# Side-chain chemistry of a minibinder for a Gimesia Bro-N domain-containing protein

The binding site on this Bro-N domain-containing protein from Gimesia poses a mixed chemical problem. It consists largely of loops, in which aromatic and methionine side chains lie beside charged residues and exposed backbone. A binder must cover the nonpolar surface while compensating the polar groups for the water they lose.

Target sequence: MIRQQPGDLLEIEHDGNYFYIVVLTRITMFGGNIVFAWHNDGQRRDLESLQTDRTGFNACTDLIEPKREGKVTRIHRFSDTSDFWLTKYAKGANVFRKGEKARLWFLYEITDLTKEIGRYEKLPDEYRSAMDKMTSSFGIIASKIMARYTPDQNERL

Starting minibinder, 66 residues: SELLRIIAELFEEYPDKKGYIAKQFRRFARFYLKEAKKKDSKKDKEEVLEQFFNDFLEWAVEEVEN

The predicted pose of the binder on its target:
């Protein structure tokens, strides 16, 4: 079983599809890692194509299930991950029900998810691309990867 | 108290996910307890509890109700 570290490029198999992420942090307070995830259609990719491609998004994901199933492979380790941080900010949403728009948005620096730096009924346009703060299971991340998700497409906005 | 009410509602609505919900609640609680211990004032500790509430609710809406 892999213990992921910052800099690791991981290939993850999920439901017969292949996905690629770079681990950017140690495990956060929500039990996942901040990552960069490449957009992908589920096909396998070689390292060269990944090294020249920066199309994707930042997210928080846990890797519990893929690791338990033996579906995580480290294929590289970057010594410098600065290119994989697409935003300086993270956002949290006050929502009560599935499908509802957020009633309130909380803003954080991406480096400190415990320190609120702003609070808005409508998130300012300059922060719409802030990373979604909350950790998702990898199945949700895989769906977002295939959908070419970016954080400004968050349906709660 | 409001967190306990939300958890009770989640347990009633999603009885097959009780273990999953409880595991994640314990993870958040353990973390926020540690964060609250770092704070000196009652007001600052209350802000940590507010953050706990908001974060757990966001998680539940996205992961349990999905």
């Amino acid at each position: 079983m892999i213990r992921q570290q910052p800099g690791d490029l991981l290939e993850i198999e999920h439901d017969g599809n292949y996905f690629y992420i770079v681990v950017l942090t140690r495990i956060t307070m929500f039990g996942g890692n901040i990552v960069f995830a490449w957009h992908n259609d589920g096909q396998r990719r070689d390292l060269e194509s990944l090294q020249t491609d920066r199309t994707g998004f930042n997210a928080c994901t846990d890797l519990i299930e893929p690791k338990r199933e033996g579906k995580v492979t480290r294929i590289h380790r970057f010594s410098d991950t600065s290119d994989f941080w697409l935003t300086k900010y993270a956002k949290g949403a006050n929502v009560f029900r599935k499908g509802e728009k957020a009633r309130l948005w909380f803003l954080y620096e991406i480096t400190d998810l415990t320190k609120e730096i702003g609070r808005y009924e409508k998130l300012p346009d300059e922060y719409r691309s802030a990373m979604d703060k909350m950790t998702s299971s990898f199945g949700i991340i895989a769906s977002k990867i295939m959908a070419r998700y970016t954080p400004d497409q968050n349906e709660r906005l | 108290s409001e967190l306990l009410r939300i958890i009770a509602e989640l347990f009633e609505e999603y009885p097959d996910k009780k273990g999953y919900i409880a595991k994640q609640f314990r993870r958040f609680a353990r973390f926020y307890l540690k964060e609250a211990k770092k704070k000196d004032s009652k007001k600052d500790k209350e802000e940590v509890l507010e953050q706990f509430f908001n974060d757990f609710l966001e998680w539940a809406v996205e992961e349990v109700e999905n």

All structures and binding outcomes here are computational predictions, not measurements. Each step makes one or two substitutions in the template, meaning the best design so far. The starting binder meets the target mainly through helices 2 and 3.

## Step 1. Q51Y and W59I

With Q51Y and W59I in helix 3, predicted affinity decreases. Binder Gln51 hydrogen-bonds to the backbone of target Leu113 and touches Thr114, whereas Tyr51 reaches target Phe106 and Glu116. Ile59 keeps the tryptophan's contact with target Met134 and adds Thr135. Binder Glu62 also loses its salt bridge to target Arg156. The lost polar contacts may outweigh the new ones, but neither substitution is isolated. The template stays.

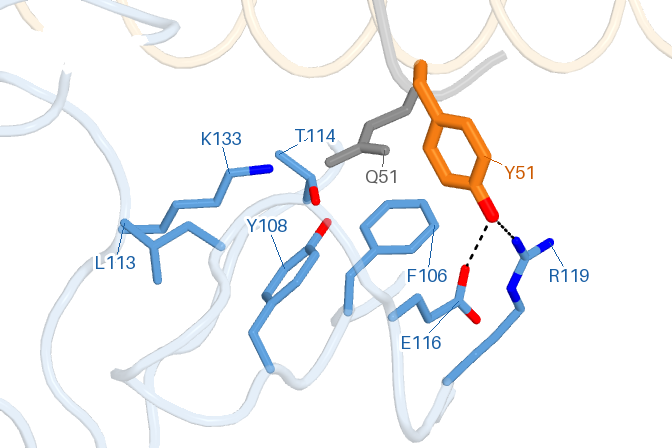
Q51Y, with the old side chain gray, the new one orange and target residues, including Phe106, Leu113 and Glu116, blue. Throughout, dashed lines are the polar contacts of just the one model drawn; the text counts only contacts that most of the models share.

## Step 2. E58K

E58K in helix 3 is predicted to diminish binding greatly and is discarded. Binder Glu58 lies against target Gly92, Ala93 and Met134 and hydrogen-bonds to the Ala93 backbone. The lysine variant cannot be placed reliably on the target. A plausible reason is that this position needs a hydrogen-bond acceptor, which a lysine side chain cannot supply.

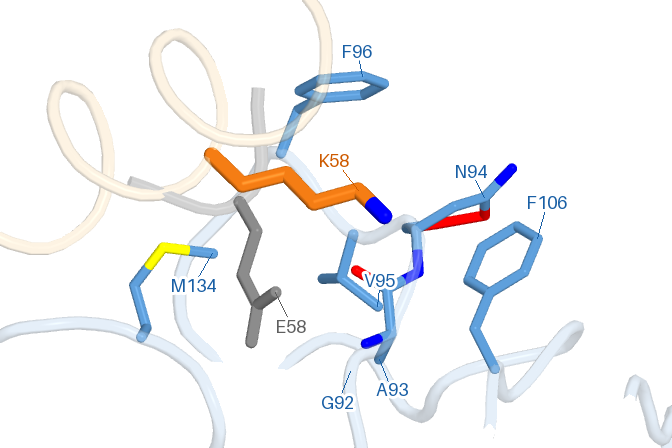
E58K beside target Gly92, Ala93 and Met134.

## Step 3. F28M and E65Q

The variant carrying F28M in helix 2 and E65Q in the terminal loop is predicted to bind much more tightly and becomes the template. Met28 retains contact with target Phe30 but gives up Met134. Gln65 hydrogen-bonds to the backbone of target Lys98, as glutamate does, and also to that of Phe96, while touching Arg97. An amide both donates and accepts hydrogen bonds, which may suit this exposed backbone. Binder Glu13 gains a salt bridge to target Arg97 as well. The credit belongs to the pair.

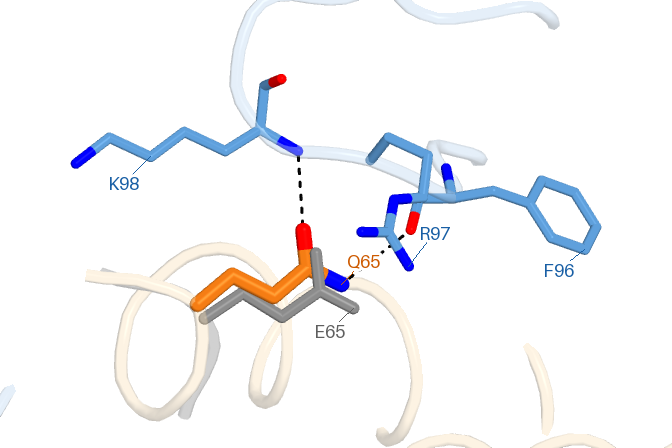
E65Q with target Phe96, Arg97 and Lys98.

## Step 4. I6E and R27K

Predicted affinity increases with I6E in helix 1 and R27K in helix 2, and both are carried forward. Binder Ile6 has no stable partner, but Glu6 rests on target Phe96 and forms a salt bridge with Arg97. Binder Glu2 and Leu3 also meet Phe96, and Glu2 pairs with target Arg103. Lys27 simply reproduces the arginine's contacts with target Phe30. Closer engagement of helix 1 is a reasonable explanation, although the substitutions are not tested separately.

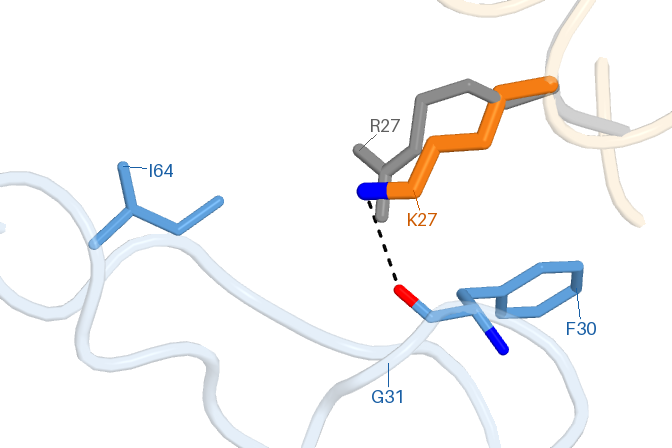
R27K near target Phe30, Gly31 and Ile64.

## Step 5. E63A

E63A in helix 3 lowers predicted affinity sharply and is not kept. Binder Glu63 hydrogen-bonds to both the backbone and side chain of target Ser137 and touches Ile140. Alanine makes no lasting contact. Losing this polar anchor probably contributes, as may the accompanying loss of the salt bridge between binder Glu62 and target Lys144.

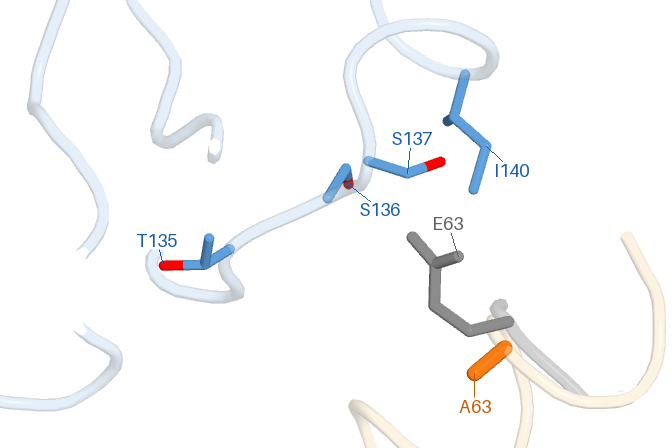
E63A facing target Ser136, Ser137 and Ile140.

## Step 6. E9W and E63S

Combining E9W in helix 1 with E63S leaves predicted affinity about the same, so the template stands. Trp9 replaces a salt bridge to target Arg97 with packing against that residue. Ser63, like alanine, loses the bonds to target Ser137. The tryptophan may compensate, or serine may be better tolerated than alanine; the contacts do not settle which.

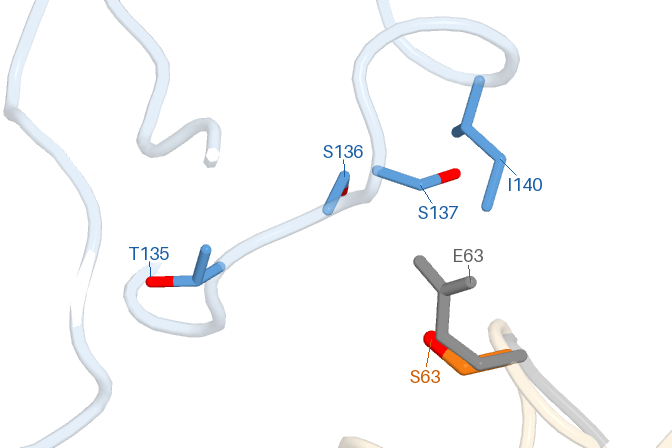
E63S alongside target Thr135, Ser137 and Ile140.

## Step 7. E50D and N66Y

With E50D in helix 3 and N66Y at the C-terminus, the design is predicted to bind far more weakly and is dropped. The shorter Asp50 loses the salt bridge to target Arg119, while Tyr66 lies against target Lys98, which asparagine only grazes. Binder Lys27 also releases target Phe30, and binder Glu2 releases target Arg103. These scattered losses suggest a shift across the interface that either substitution could cause.

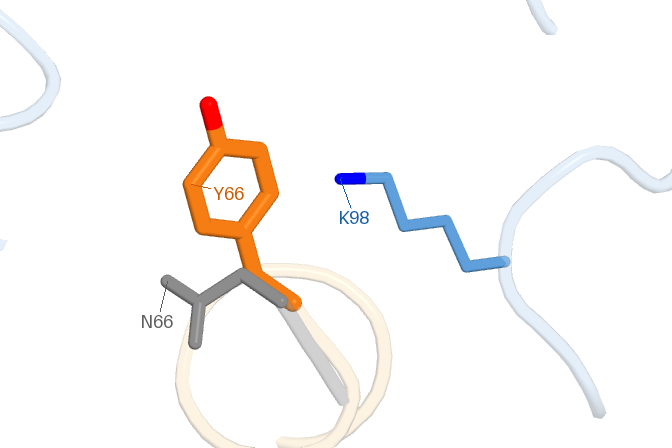
N66Y next to target Lys98.

## Step 8. E46I and Q51M

E46I and Q51M, both in helix 3, have little effect on predicted affinity and are not adopted. Binder position 46 has no steady partner before or after. Met51 exchanges the glutamine's hydrogen bond to the target Leu113 backbone for contact with Thr114, suggesting that this bond is replaceable.

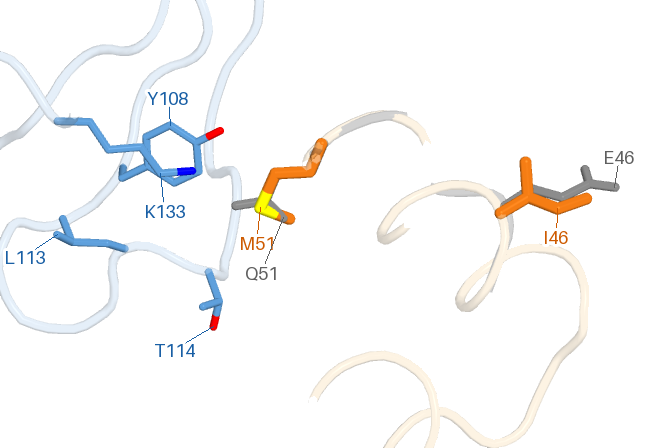
Q51M and E46I with target Tyr108, Leu113 and Thr114.

## Step 9. N54I

N54I in helix 3 is predicted to boost binding and enters the template. Binder Asn54 hydrogen-bonds to target Asn94 and touches Phe106; isoleucine packs against both of these strand residues. Target Met134 meanwhile gains contact with binder Glu58 and largely loses binder Trp59. The branched hydrocarbon probably gains more by covering this surface than asparagine gains from a hydrogen bond that water could also provide.

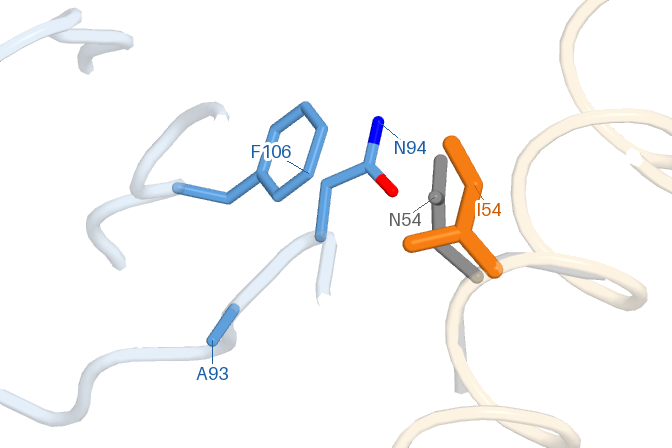
N54I beside target Ala93, Asn94 and Phe106.

## Step 10. E63Y

Predicted affinity is much lower with E63Y, and the template is retained. Tyrosine forfeits the glutamate's hydrogen bonds to target Ser137 and finds no stable alternative. New contacts elsewhere, including one between binder Gln51 and target Tyr108, apparently do not compensate. Aromatic bulk seems a poor substitute for the carboxylate.

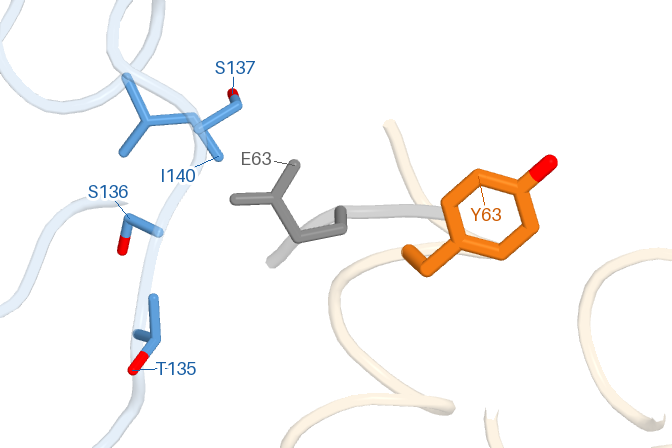
E63Y near target Ser136, Ser137 and Ile140.

## Step 11. E2R and E63L

The pair E2R and E63L is predicted to bind far worse and is set aside. In helix 1, Arg2 still touches target Phe96 but puts a positive charge near Arg103, formerly its salt-bridge partner. The Leu63 side chain cannot hydrogen-bond to target Ser137. Both changes are plausibly unfavorable, although the alanine and tyrosine results suggest that position 63 could suffice.

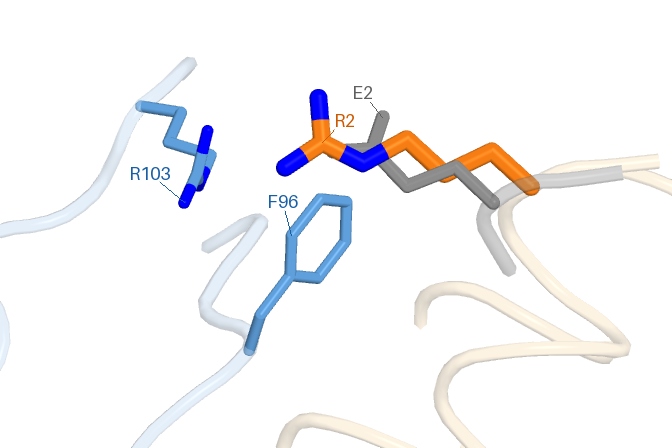
E2R with target Phe96 and Arg103.

## Step 12. E58Y and W59Y

Introducing E58Y and W59Y causes a large decrease in predicted affinity, and neither is kept. Tyr58 still contacts target Ala93, Val95 and Met134, but it loses Gly92 and trades the Ala93 backbone hydrogen bond for one to Asn154. Binder position 59 only brushes the target with either ring. This points tentatively to the loss of Glu58, consistent with step 2.

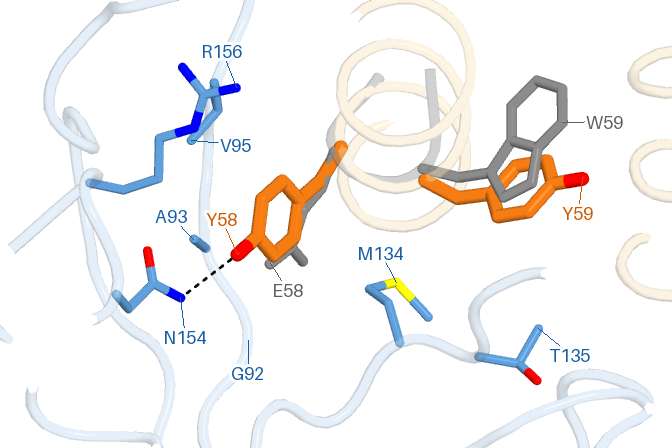
E58Y and W59Y among target Ala93, Val95, Met134 and Asn154.

## Step 13. W59L and E63D

W59L with E63D is predicted to diminish binding substantially, leaving the template unchanged. Leu59 makes firmer contact with target Met134 than tryptophan does. Asp63 keeps the charge and the hydrogen bond to the target Ser137 side chain, but loses the one to its backbone. Glutamate's extra reach may therefore matter, though a cost from Leu59 cannot be excluded.

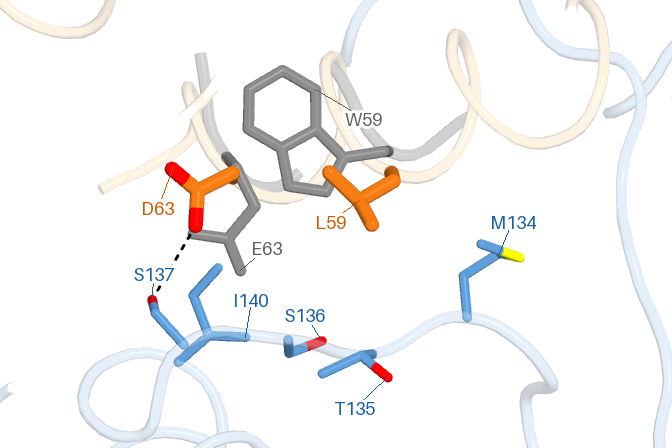
E63D and W59L beside target Met134, Ser137 and Ile140.

## Step 14. E2I and E9K

Predicted affinity is essentially unchanged by E2I and E9K, which are not carried forward. Ile2 keeps contact with target Phe96 but loses the salt bridge to Arg103. Lys9 replaces attraction to target Arg97 with a nearby like charge. These helix 1 salt bridges may contribute little, perhaps because water screens them.

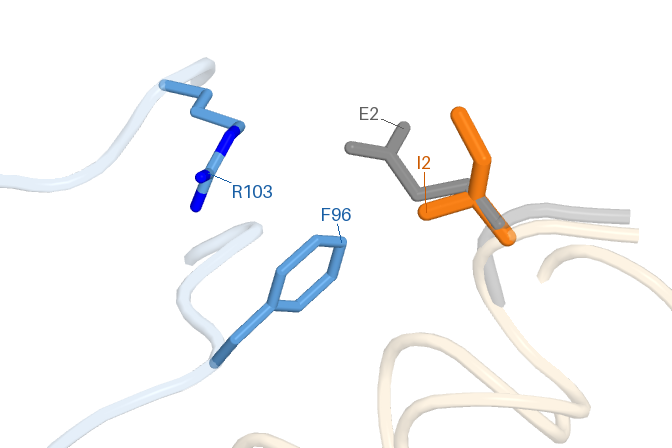
E2I near target Phe96 and Arg103.

## Step 15. Q65N

The Q65N variant is predicted to bind more weakly, so glutamine stays. Binder Gln65 hydrogen-bonds to the backbone of target Phe96 and Lys98, whereas asparagine scarcely reaches Lys98. Because the amide is preserved, the likely cause is a side chain one methylene too short.

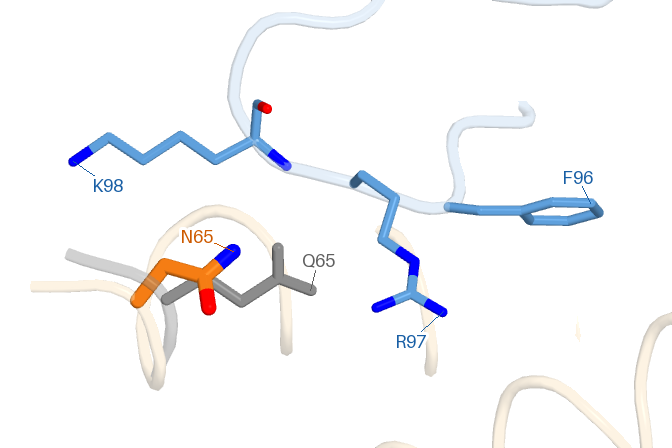
Q65N alongside target Phe96, Arg97 and Lys98.

## Step 16. I54L and E62L

Predicted affinity decreases with I54L and E62L in helix 3, and both are discarded. Leu54 touches the same target residues as isoleucine, Asn94 and Phe106. Leu62 meets target Met134 but gives up the glutamate's hydrogen bond to Ser136, salt bridge to Lys144 and contact with Ile140. Those losses offer the more visible explanation, although altered branching at position 54 could also count.

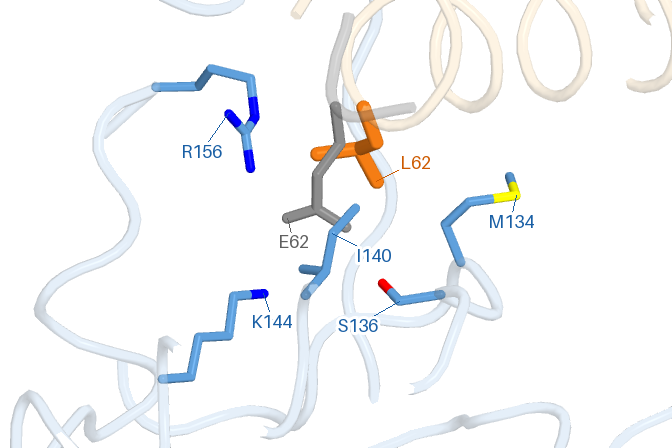
E62L among target Met134, Ser136, Ile140 and Lys144.

## Step 17. E13Y and Q51W

With E13Y in helix 1 and Q51W in helix 3, the design is predicted to bind worse and is not kept. Tyr13 loses the salt bridge to target Arg97 and hardly touches it. Trp51, like the glutamine, only skims the target. The pair appears to surrender a charged contact without gaining useful packing from either ring.

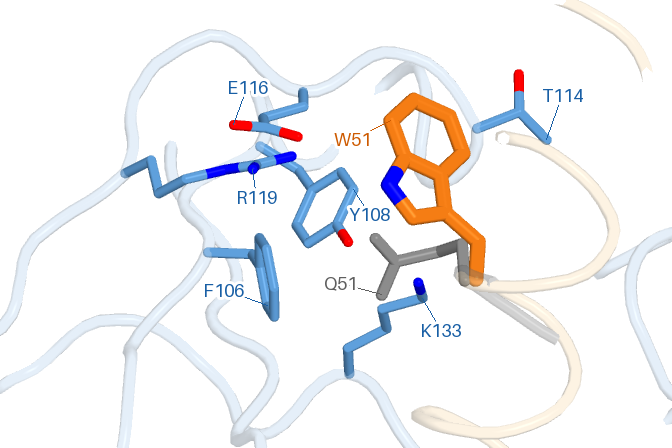
Q51W near target Phe106, Tyr108 and Thr114.

## Step 18. F31L and E58K

F31L in helix 2 together with E58K gives far lower predicted affinity, and the template stands. Binder Phe31 ordinarily covers target Thr28, Met29, Phe30 and Thr114, while binder Glu58 holds the target Ala93 backbone. No dependable complex emerges for the variant. Since E58K alone does the same in step 2, the effect of F31L remains unknown.

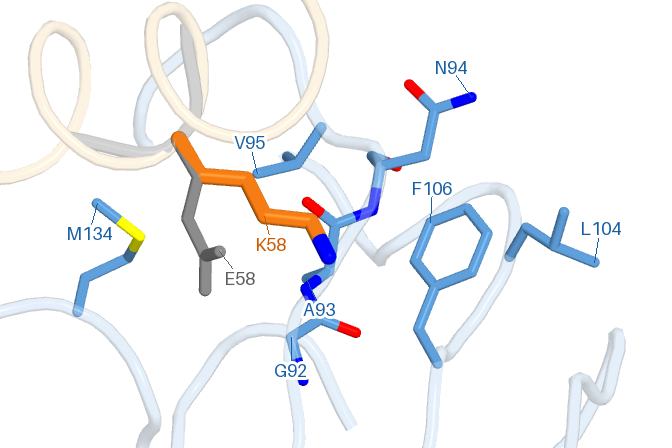
E58K, with the variant laid onto the earlier design's pose, near target Gly92, Ala93 and Met134.

## The final design and what the target favors

The best design is the template from step 9, which carries I6E, R27K, F28M, N54I and E65Q. It is predicted to bind much more tightly than the starting design, and its interface is modelled with confidence.

Final sequence: SELLREIAELFEEYPDKKGYIAKQFRKMARFYLKEAKKKDSKKDKEEVLEQFFIDFLEWAVEEVQN

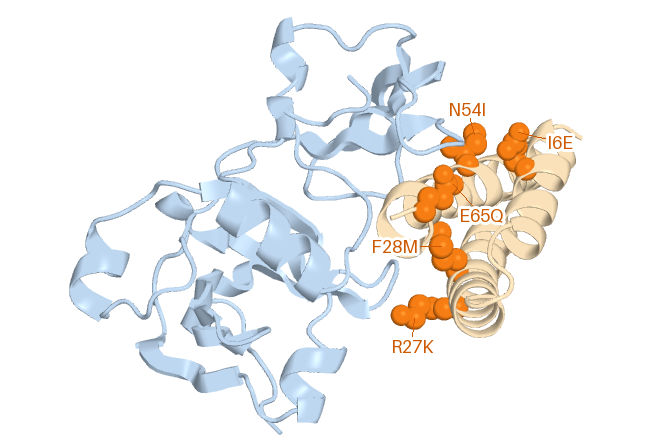
The final complex, with the target pale blue, the binder pale orange and the side chains that differ from the start as orange spheres.

The predictions favor a binder whose third helix and terminal loop reach the target's backbone with long polar side chains. Binder Glu58 bonds to target Ala93, Glu63 to target Ser137, and Gln65 to target Phe96 and Lys98. Single substitutions support all three, as well as nonpolar isoleucine over asparagine at binder position 54, against target Asn94 and Phe106.

Other preferences are less certain because they rest on paired substitutions or contacts alone. Binder Glu62 suits target Ser136 and Lys144. Binder Met28, Phe31 and Tyr32 provide hydrophobic cover for target Phe30. Helix 1 packs around target Phe96 and offers Glu6 and Glu13 to target Arg97, while the charges at binder positions 2 and 9 appear dispensable.

The predictions argue against lysine at binder position 58, a shorter amide at 65 and replacement of Glu63, which is tolerated only as serine alongside Trp9. Aromatic residues at position 51 bring no benefit in the pairs tried. Even a substitution that preserves a polar group is disfavored when that group no longer reaches its partner.